Biochemist: This site on a GntR family transcriptional regulator from Acetobacteraceae sets greasy helical surfaces beside an acidic, glycine-rich loop. How does a nanobody cover the former without stranding polar groups on the latter?

The target sequence is: MSTPQKTRLVSRSISDQLYDVLREQILNGEVGEGEPIRQDGIAAAFEISKIPVREALVRLQQDGLVSLHPKRGFFVTPLTRKEAEDVFHLRLLIEPEATALGAQSATEEDAKKAQACLEELESAVARQDPRRGVYNRLFHLALVQPAAGPTTIHVLTLLNVTADRYVRFHMHMQDIDTRANQEHRELMACWLAGNKREIEKLMRKHIQTTLDDLRGALK

The starting nanobody is: DVQLVESGGGLVQAGGSLRLSCAASGFTFSNYAMYWGRQAPGKGREWVSGISANGEITAYASSVKGRFTISRDNAKNTLYLQMNNLKPEDTALYYCARRSGGFVRGGAAYWGQGTQVTVSS

Co-folded model of the target and the binder:
């Protein structure tokens, strides 16, 4: 019954690893949306207690990927047109300027990190990695990070995780990957040059093109 | 037991239309995204179209976009594919599919036996 008296640094926990696995399953559309998530089934399958399972589900709730209902427990949040539109419109309002400000504040080390993130994303696309949405978010966040405070990073992370769910539903259309790679290369070159207006234009175009593709499928 | 039973295939002239159906049973249909795929003789499987659980989000392969329409009726546990302006290259065995579902089962898919679509010149 002792109380910890020192700050402890922890390695990556079972709940962190589980969170990553469950998030990817939700983003890939592998989980049904209308039934309670069976925490005991997850705990049994991974041979762990329910504590890290519930911790992972709370994090997924914070991402908006699951919802908690008082009497029914956790559910996967449904895909909806209204949410897709809302998320992409918020990205259009915030992300172009945040990306341009990042370029203006970037150091050489920030630029090297962003270039490395782009190379990892391109590699993931080339090998058809089912997690390429993770690399996409890491690349876009690397462009924002040099100027962004923690609140901006948190908001853009939430928006990009949610958007990835709709994009992955679309990833069966291989043409999207090719165009997105070209747009990313163009954006990176412009970001390295520091041209604020052009960065905002390219970033708006990138987000809008993705939304237009989603709208075309929604017809 | 997940069951997916396709119907509505047949022989049709180029430029014609067909409507495929997929009757689903053994699971709560409205909880799952559904997909259509096809396989031409001697070729690999091709993803054709997908629809979200509530029907609000759809996606199409570029080869069929604008010609095919996916829909679902959750009250009847039925998935549909309206195929218009059919071309000879659309000739294939068409099947509906559902992802495995649940966090425990991984990414395996359930799919039906298929219904043959043959498009003549």
């Amino acid at each position: 019954m002792s109380t910890p008296q020192k700050t402890r640094l922890v390695s990556r926990s079972i709940s962190d690893q589980l969170y990553d696995v469950l998030r990817e399953q939700i983003l890939n559309g592998e989980v049904g949306e209308g039934e309670p998530i069976r925490q005991d089934g997850i705990a049994a399958a991974f041979e762990i207690s329910k504590i890290p399972v519930r911790e992972a589900l709370v994090r997924l709730q914070q991402d908006g990927l699951v919802s908690l209902h008082p009497k029914r427990g956790f559910f996967v949040t449904p895909l909806t047109r209204k949410e897709a539109e809302d998320v992409f419109h918020l990205r259009l309002l915030i992300e172009p300027e945040a990306t341009a400000l990042g370029a203006q504040s970037a150091t050489e080390e920030d630029a090297k990190k962003a270039q490395a993130c782009l190379e990892e994303l391109e590699s993931a696309v080339a090998r058809q990695d089912p997690r390429r949405g993770v690399y996409n978010r890491l690349f876009h966040l690397a462009l924002v990070q040099p100027a962004a405070g923690p609140t901006t990073i948190h908001v853009l992370t939430l928006l990009n995780v949610t958007a990835d769910r709709y994009v992955r539903f679309h990833m069966h259309m291989q043409d999207i990957d090719t165009r997105a790679n070209q747009e990313h290369r163009e954006l990176m070159a412009c970001w390295l040059a520091g041209n604020k207006r052009e960065i905002e234009k390219l970033m708006r175009k990138h987000i809008q093109t993705t939304l237009d593709d989603l709208r075309g499928a929604l017809k | 037991d997940v069951q997916l039973v396709e119907s509505g295939g047949g022989l049709v002239q180029a430029g014609g239309s067909l409507r495929l159906s997929c009757a689903a049973s053994g699971f709560t249909f409205s909880n799952y995204a559904m997909y259509w795929g096809r396989q031409a003789p001697g070729k690999g499987r091709e993803w054709v179209s997908g629809i979200s659980a509530n029907g609000e989000i759809t996606a199409y392969a570029s080869s069929v976009k604008g010609r095919f329409t996916i829909s679902r009726d959750n009250a009847k546990n039925t998935l549909y594919l309206q195929m218009n302006n059919l071309k000879p290259e659309d000739t294939a065995l068409y099947y509906c599919a559902r992802r495995s579902g649940g966090f425990v089962r991984g990414g395996a898919a359930y799919w039906g036996q298929g219904t043959q679509v043959t498009v003549s010149s």

Structural biologist: Every structure here is a computed model, and every effect on binding is predicted from those models rather than measured. Numbering runs sequentially along each chain, with no antibody scheme.

Biochemist: Take the start as the working design. What happens with T28R in CDR1 together with T58W in CDR2?

Structural biologist: The pair is predicted to be harmful, so both threonines stay. The substitutions add a positive charge and a bulky ring, but neither the start nor this mutant has a reliable placement on the target, and I cannot divide the blame.

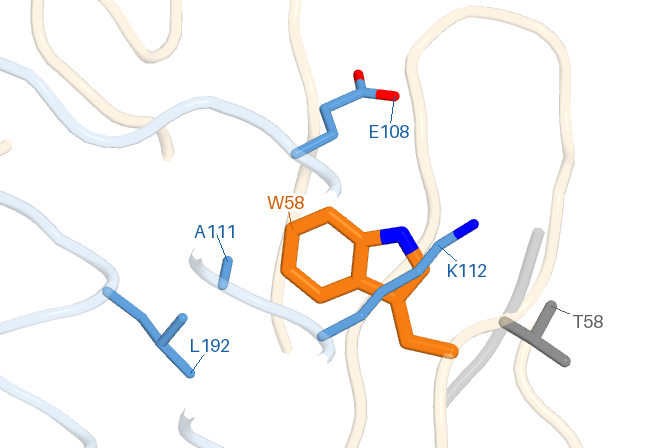
T58W near target Glu108, Ala111, Lys112 and Leu192, with the old binder overlaid on the new pose, the old side chain gray, the new one orange and target residues blue. The close-ups each come from a single predicted structure, whose polar contacts are dashed; a bond that most other predictions lack is treated as absent in the text.

Biochemist: And T28N alone?

Structural biologist: It is predicted to be harmless, with no gain to carry forward. One small polar side chain replaces another, and the binding orientation remains uncertain.

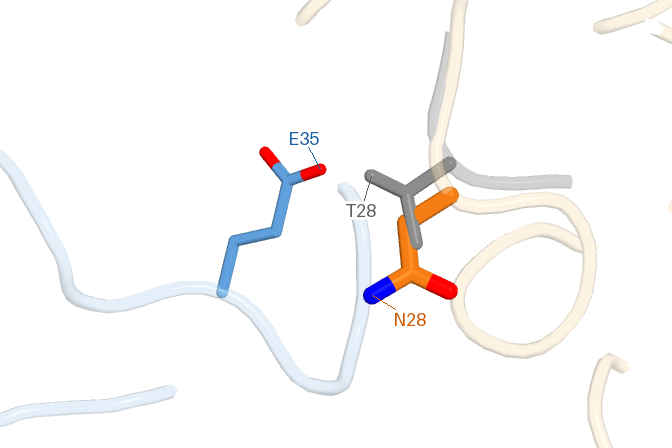
T28N beside target Glu35.

Biochemist: What about A53V in CDR2?

Structural biologist: That mutant is predicted to be harmful. Branched valine demands more room than alanine, but without a trustworthy pose I cannot point to a clash. Ala53 stays.

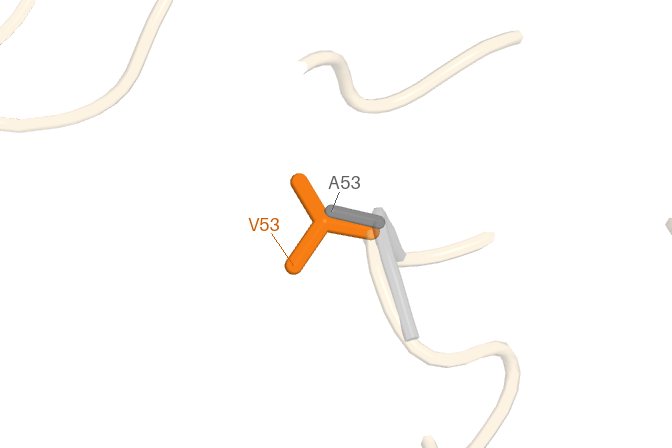
A53V, with the old binder overlaid on the new pose and no target residue close enough to draw.

Biochemist: How does N31Q in CDR1 fare?

Structural biologist: The prediction is that it is harmful, and it is dropped. Glutamine holds the same amide one methylene farther out. The placement is too uncertain to show why that matters.

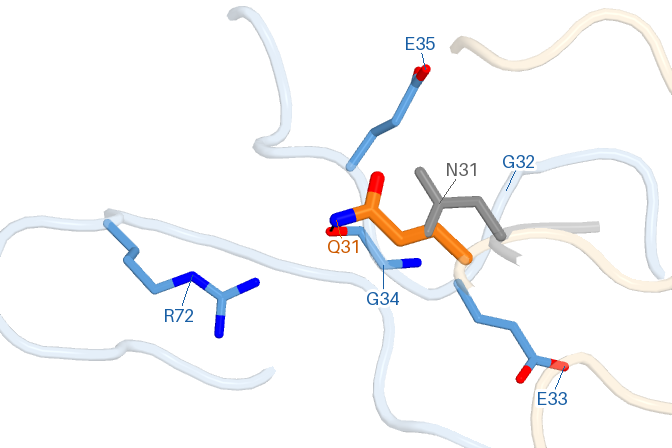
N31Q with target Gly32, Glu33, Gly34, Glu35 and Arg72.

Biochemist: Back in CDR2, what does A53K do?

Structural biologist: Lysine is predicted to be harmful too, again without a settled pose. Since a branched nonpolar residue and a long charged one both lose to alanine, I tentatively infer a preference for something small here.

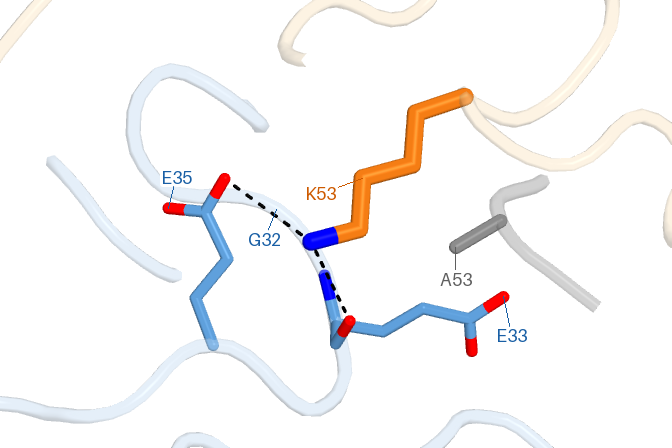
A53K with target Gly32, Glu33 and Glu35.

Biochemist: Suppose CDR3 takes V104Y.

Structural biologist: That is predicted to be harmless, about level with the working design, which keeps valine. The much larger aromatic side chain still leaves no dependable contacts to interpret.

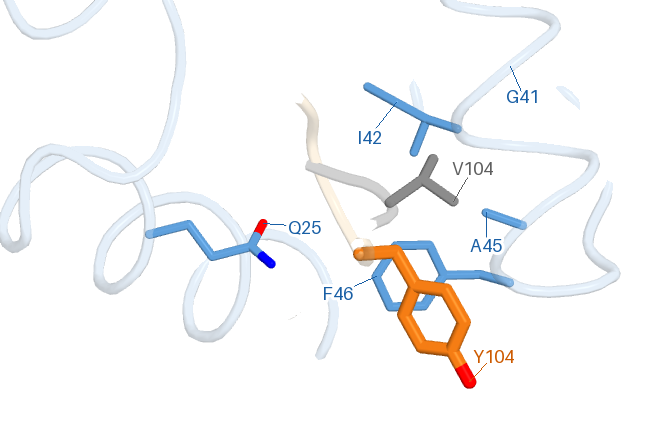
V104Y with target Gln25, Gly41, Ile42, Ala45 and Phe46.

Biochemist: What of S52P in CDR2?

Structural biologist: Proline there is predicted to be harmful, so Ser52 remains. The substitution removes a hydroxyl and a backbone NH and restricts the backbone's shape. Any of these could matter, but the uncertain pose cannot tell us which.

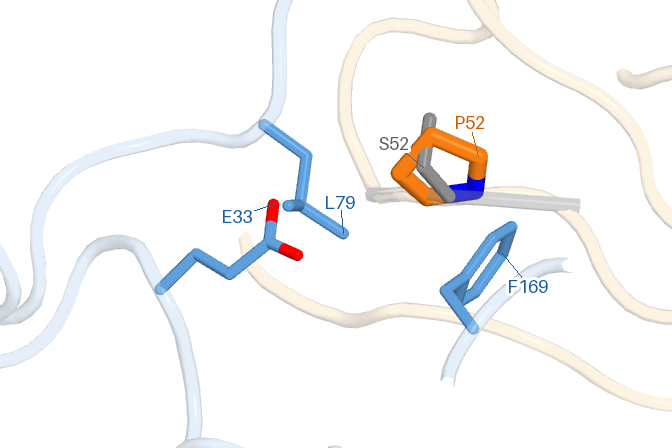
S52P with target Glu33, Leu79 and Phe169.

Biochemist: And N54M combined with T58W, both in CDR2?

Structural biologist: Together they are predicted to be harmful, and neither is kept. Two polar residues become larger and greasier, with no reliable pose emerging. Both mutants containing Trp58 lose, but each carries another substitution, so tryptophan's own effect is unknown.

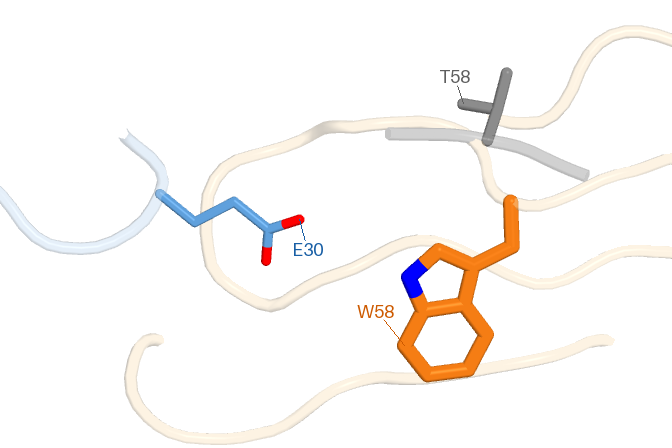
T58W near target Glu30, with the old binder overlaid on the new pose.

Biochemist: How about R99Y in CDR3?

Structural biologist: It is predicted to be harmless, leaving things essentially unchanged. Binder Tyr99 rests against target Glu30, whereas the arginine version has no dependable placement. A definable contact need not mean better predicted binding, and the working design keeps Arg99.

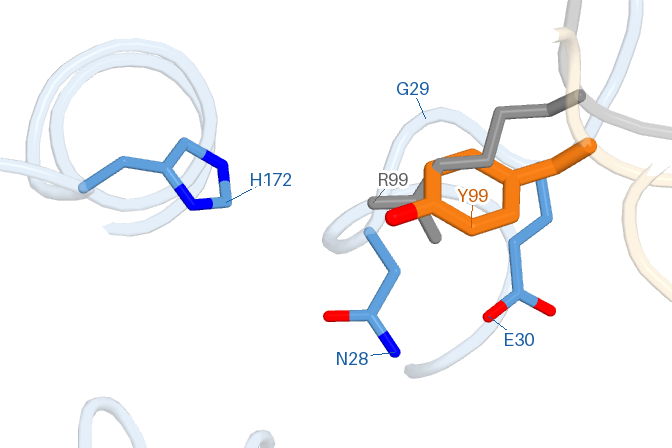
R99Y with target Asn28, Gly29, Glu30 and His172.

Biochemist: What does G106P do in the same loop?

Structural biologist: This substitution is predicted to be helpful, and the mutant becomes the working design. The glycine version has no settled pose, while binder Pro106 lies against Gln25 on a target helix. Glycine allows many backbone conformations and proline few, so I infer that the ring steadies CDR3 in a suitable shape while adding some nonpolar surface.

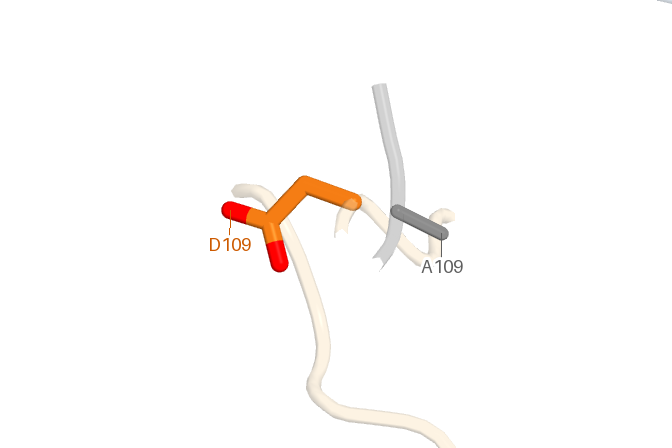
A109D, with the old binder overlaid on the new pose and no target residue close enough to draw.

Biochemist: Going back a step, to the design that still has Gly106, what does A109D in CDR3 do?

Structural biologist: Aspartate is predicted to be harmful and is not adopted. A carboxylate is costly if shielded from water, though no reliable pose shows whether that happens here. That comparison precedes G106P, which is the only substitution carried forward so far.

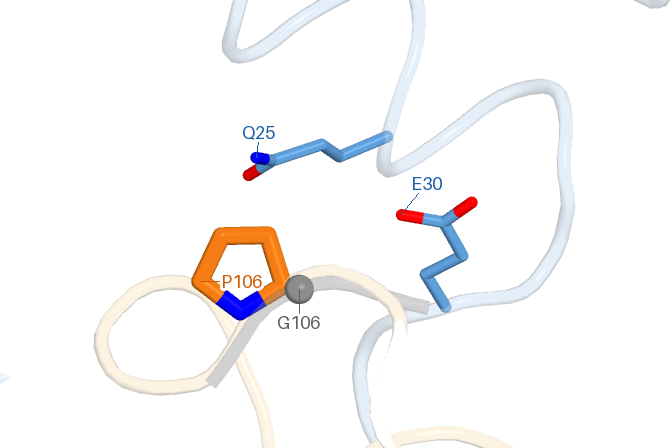
G106P with target Gln25 and Glu30.

Biochemist: With Pro106 in place, what about N31H in CDR1 plus V104T in CDR3?

Structural biologist: The combination is predicted to be helpful, and both join the working design. Like the asparagine before it, binder His31 makes a backbone-to-backbone hydrogen bond with target Glu33 and sits against Gly34. Binder Thr104 keeps valine's contact with target Gly41 and also reaches Ala45, a helical turn away. Threonine has nearly valine's shape, with a hydroxyl replacing one methyl, which might suit a partly exposed spot.

Elsewhere, binder Ile57 now meets target Thr80, and the backbone of binder Phe103 gains a hydrogen bond to target Gln25. That suggests a small adjustment across the interface, but neither substitution can take the credit alone.

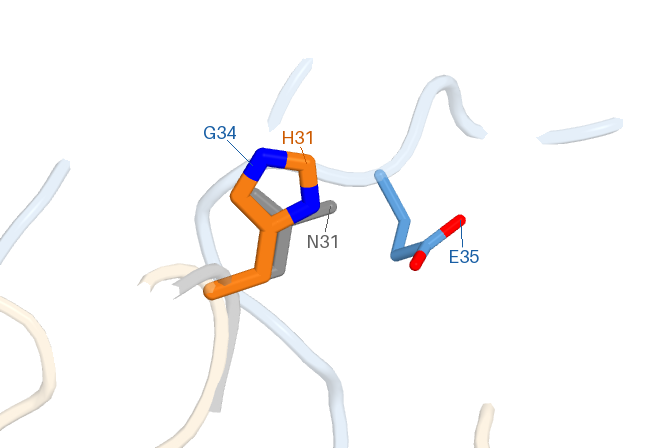
N31H with target Gly34 and Glu35.

Biochemist: What if H31N restores the asparagine while CDR2 takes G50I?

Structural biologist: That mutant is predicted to be harmful, so the working design stands. Binder position 31 keeps its contacts with target Glu33 and Gly34. Binder Gly50 only grazes target Phe169 and Met173, whereas Ile50 presses against Phe169. Binder Ser52 also gains contact with that ring, but binder Tyr35 and Ala59 lose theirs. Isoleucine may displace better packing, although the accompanying reversion could contribute.

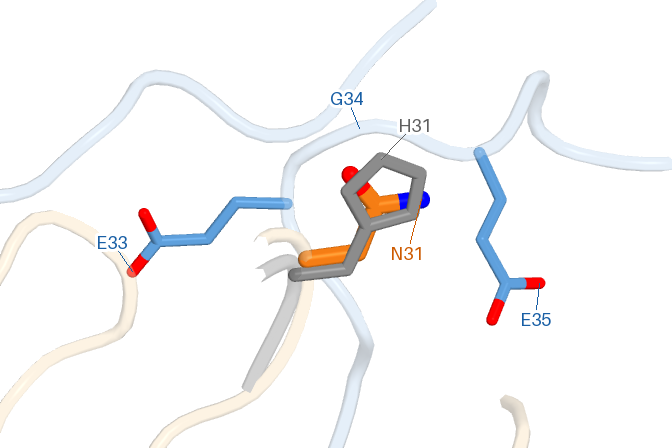
H31N with target Glu33, Gly34 and Glu35.

Biochemist: And H31T by itself?

Structural biologist: Threonine is predicted to be harmful, and His31 stays. The backbone bond to target Glu33 and the contact with Gly34 both persist, so the contacts do not explain the loss. This comparison does isolate a preference for histidine over threonine.

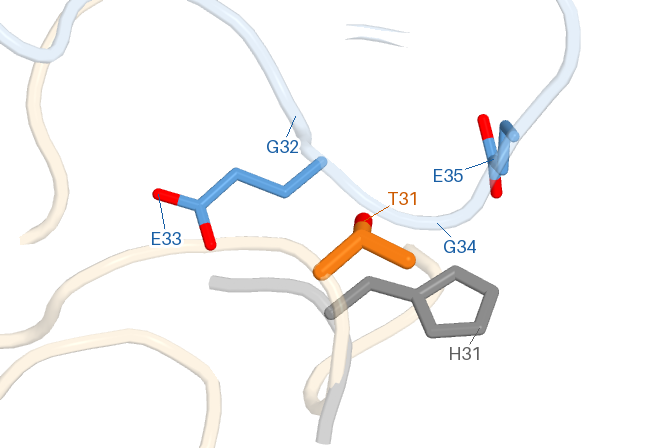
H31T with target Gly32, Glu33, Gly34 and Glu35.

Biochemist: How does A109I in CDR3 fare?

Structural biologist: It is predicted to be helpful and enters the working design. Neither alanine nor isoleucine makes a persistent target contact here, so the effect may be indirect. A larger nonpolar side chain could support CDR3 from within the nanobody. That inference also fits the loss with aspartate, though that comparison uses an earlier design.

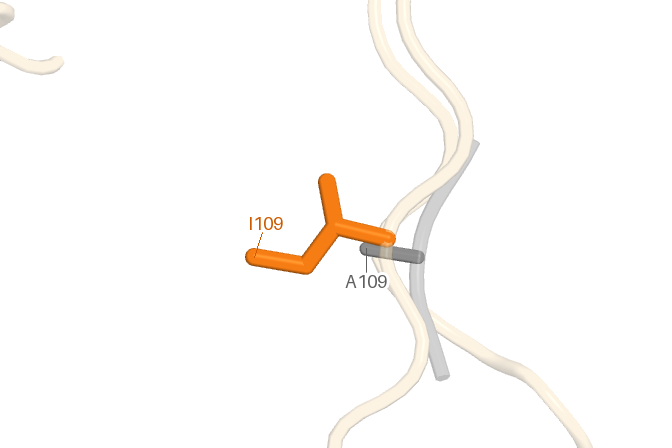
A109I, with no target residue close enough to draw.

Biochemist: Which design comes out best overall?

Structural biologist: The one carrying N31H, V104T, G106P and A109I. Its predicted binding is far better than that of the start, with moderate confidence in the modelled interface.

Its sequence is: DVQLVESGGGLVQAGGSLRLSCAASGFTFSHYAMYWGRQAPGKGREWVSGISANGEITAYASSVKGRFTISRDNAKNTLYLQMNNLKPEDTALYYCARRSGGFTRPGAIYWGQGTQVTVSS

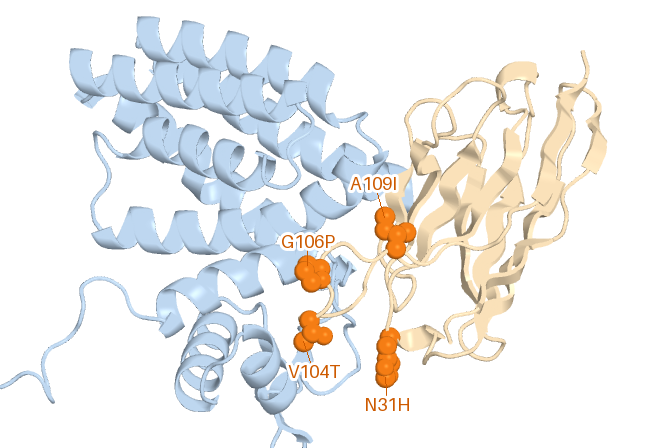
The whole final complex, with the target pale blue, the binder pale orange and side chains that differ from the start as orange spheres.

Biochemist: So what does this target want from a binder?

Structural biologist: The predictions favor nonpolar cover for two patches. Binder Phe103 lies among target Leu22, Ile26, Val31, Ile37, Ile42 and Val76. Binder Tyr35, Trp47, Ile57 and Ala59 cover the region around target Phe169 and Met173. The acidic loop is met largely through backbone hydrogen bonds, from binder His31 to target Glu33 and binder Gly102 to target Glu30.

Polar contacts complete the interface. Binder Tyr32 hydrogen-bonds to target Glu35, binder Asn54, Glu56 and Thr58 to the target backbone, and binder Arg99 to target His172, while binder Lys65 forms a salt bridge with target Asp213. Most of these roles rest on the final model alone.

Among the substitutions, the predictions favor rigid proline at binder position 106, nonpolar isoleucine at 109, and histidine at 31 together with compact threonine at 104. They disfavor proline at 52, valine or lysine at 53, glutamine or threonine at 31, and aspartate at 109. They also suggest caution with added bulk at 50, 54 and 58, though that evidence comes only from paired substitutions.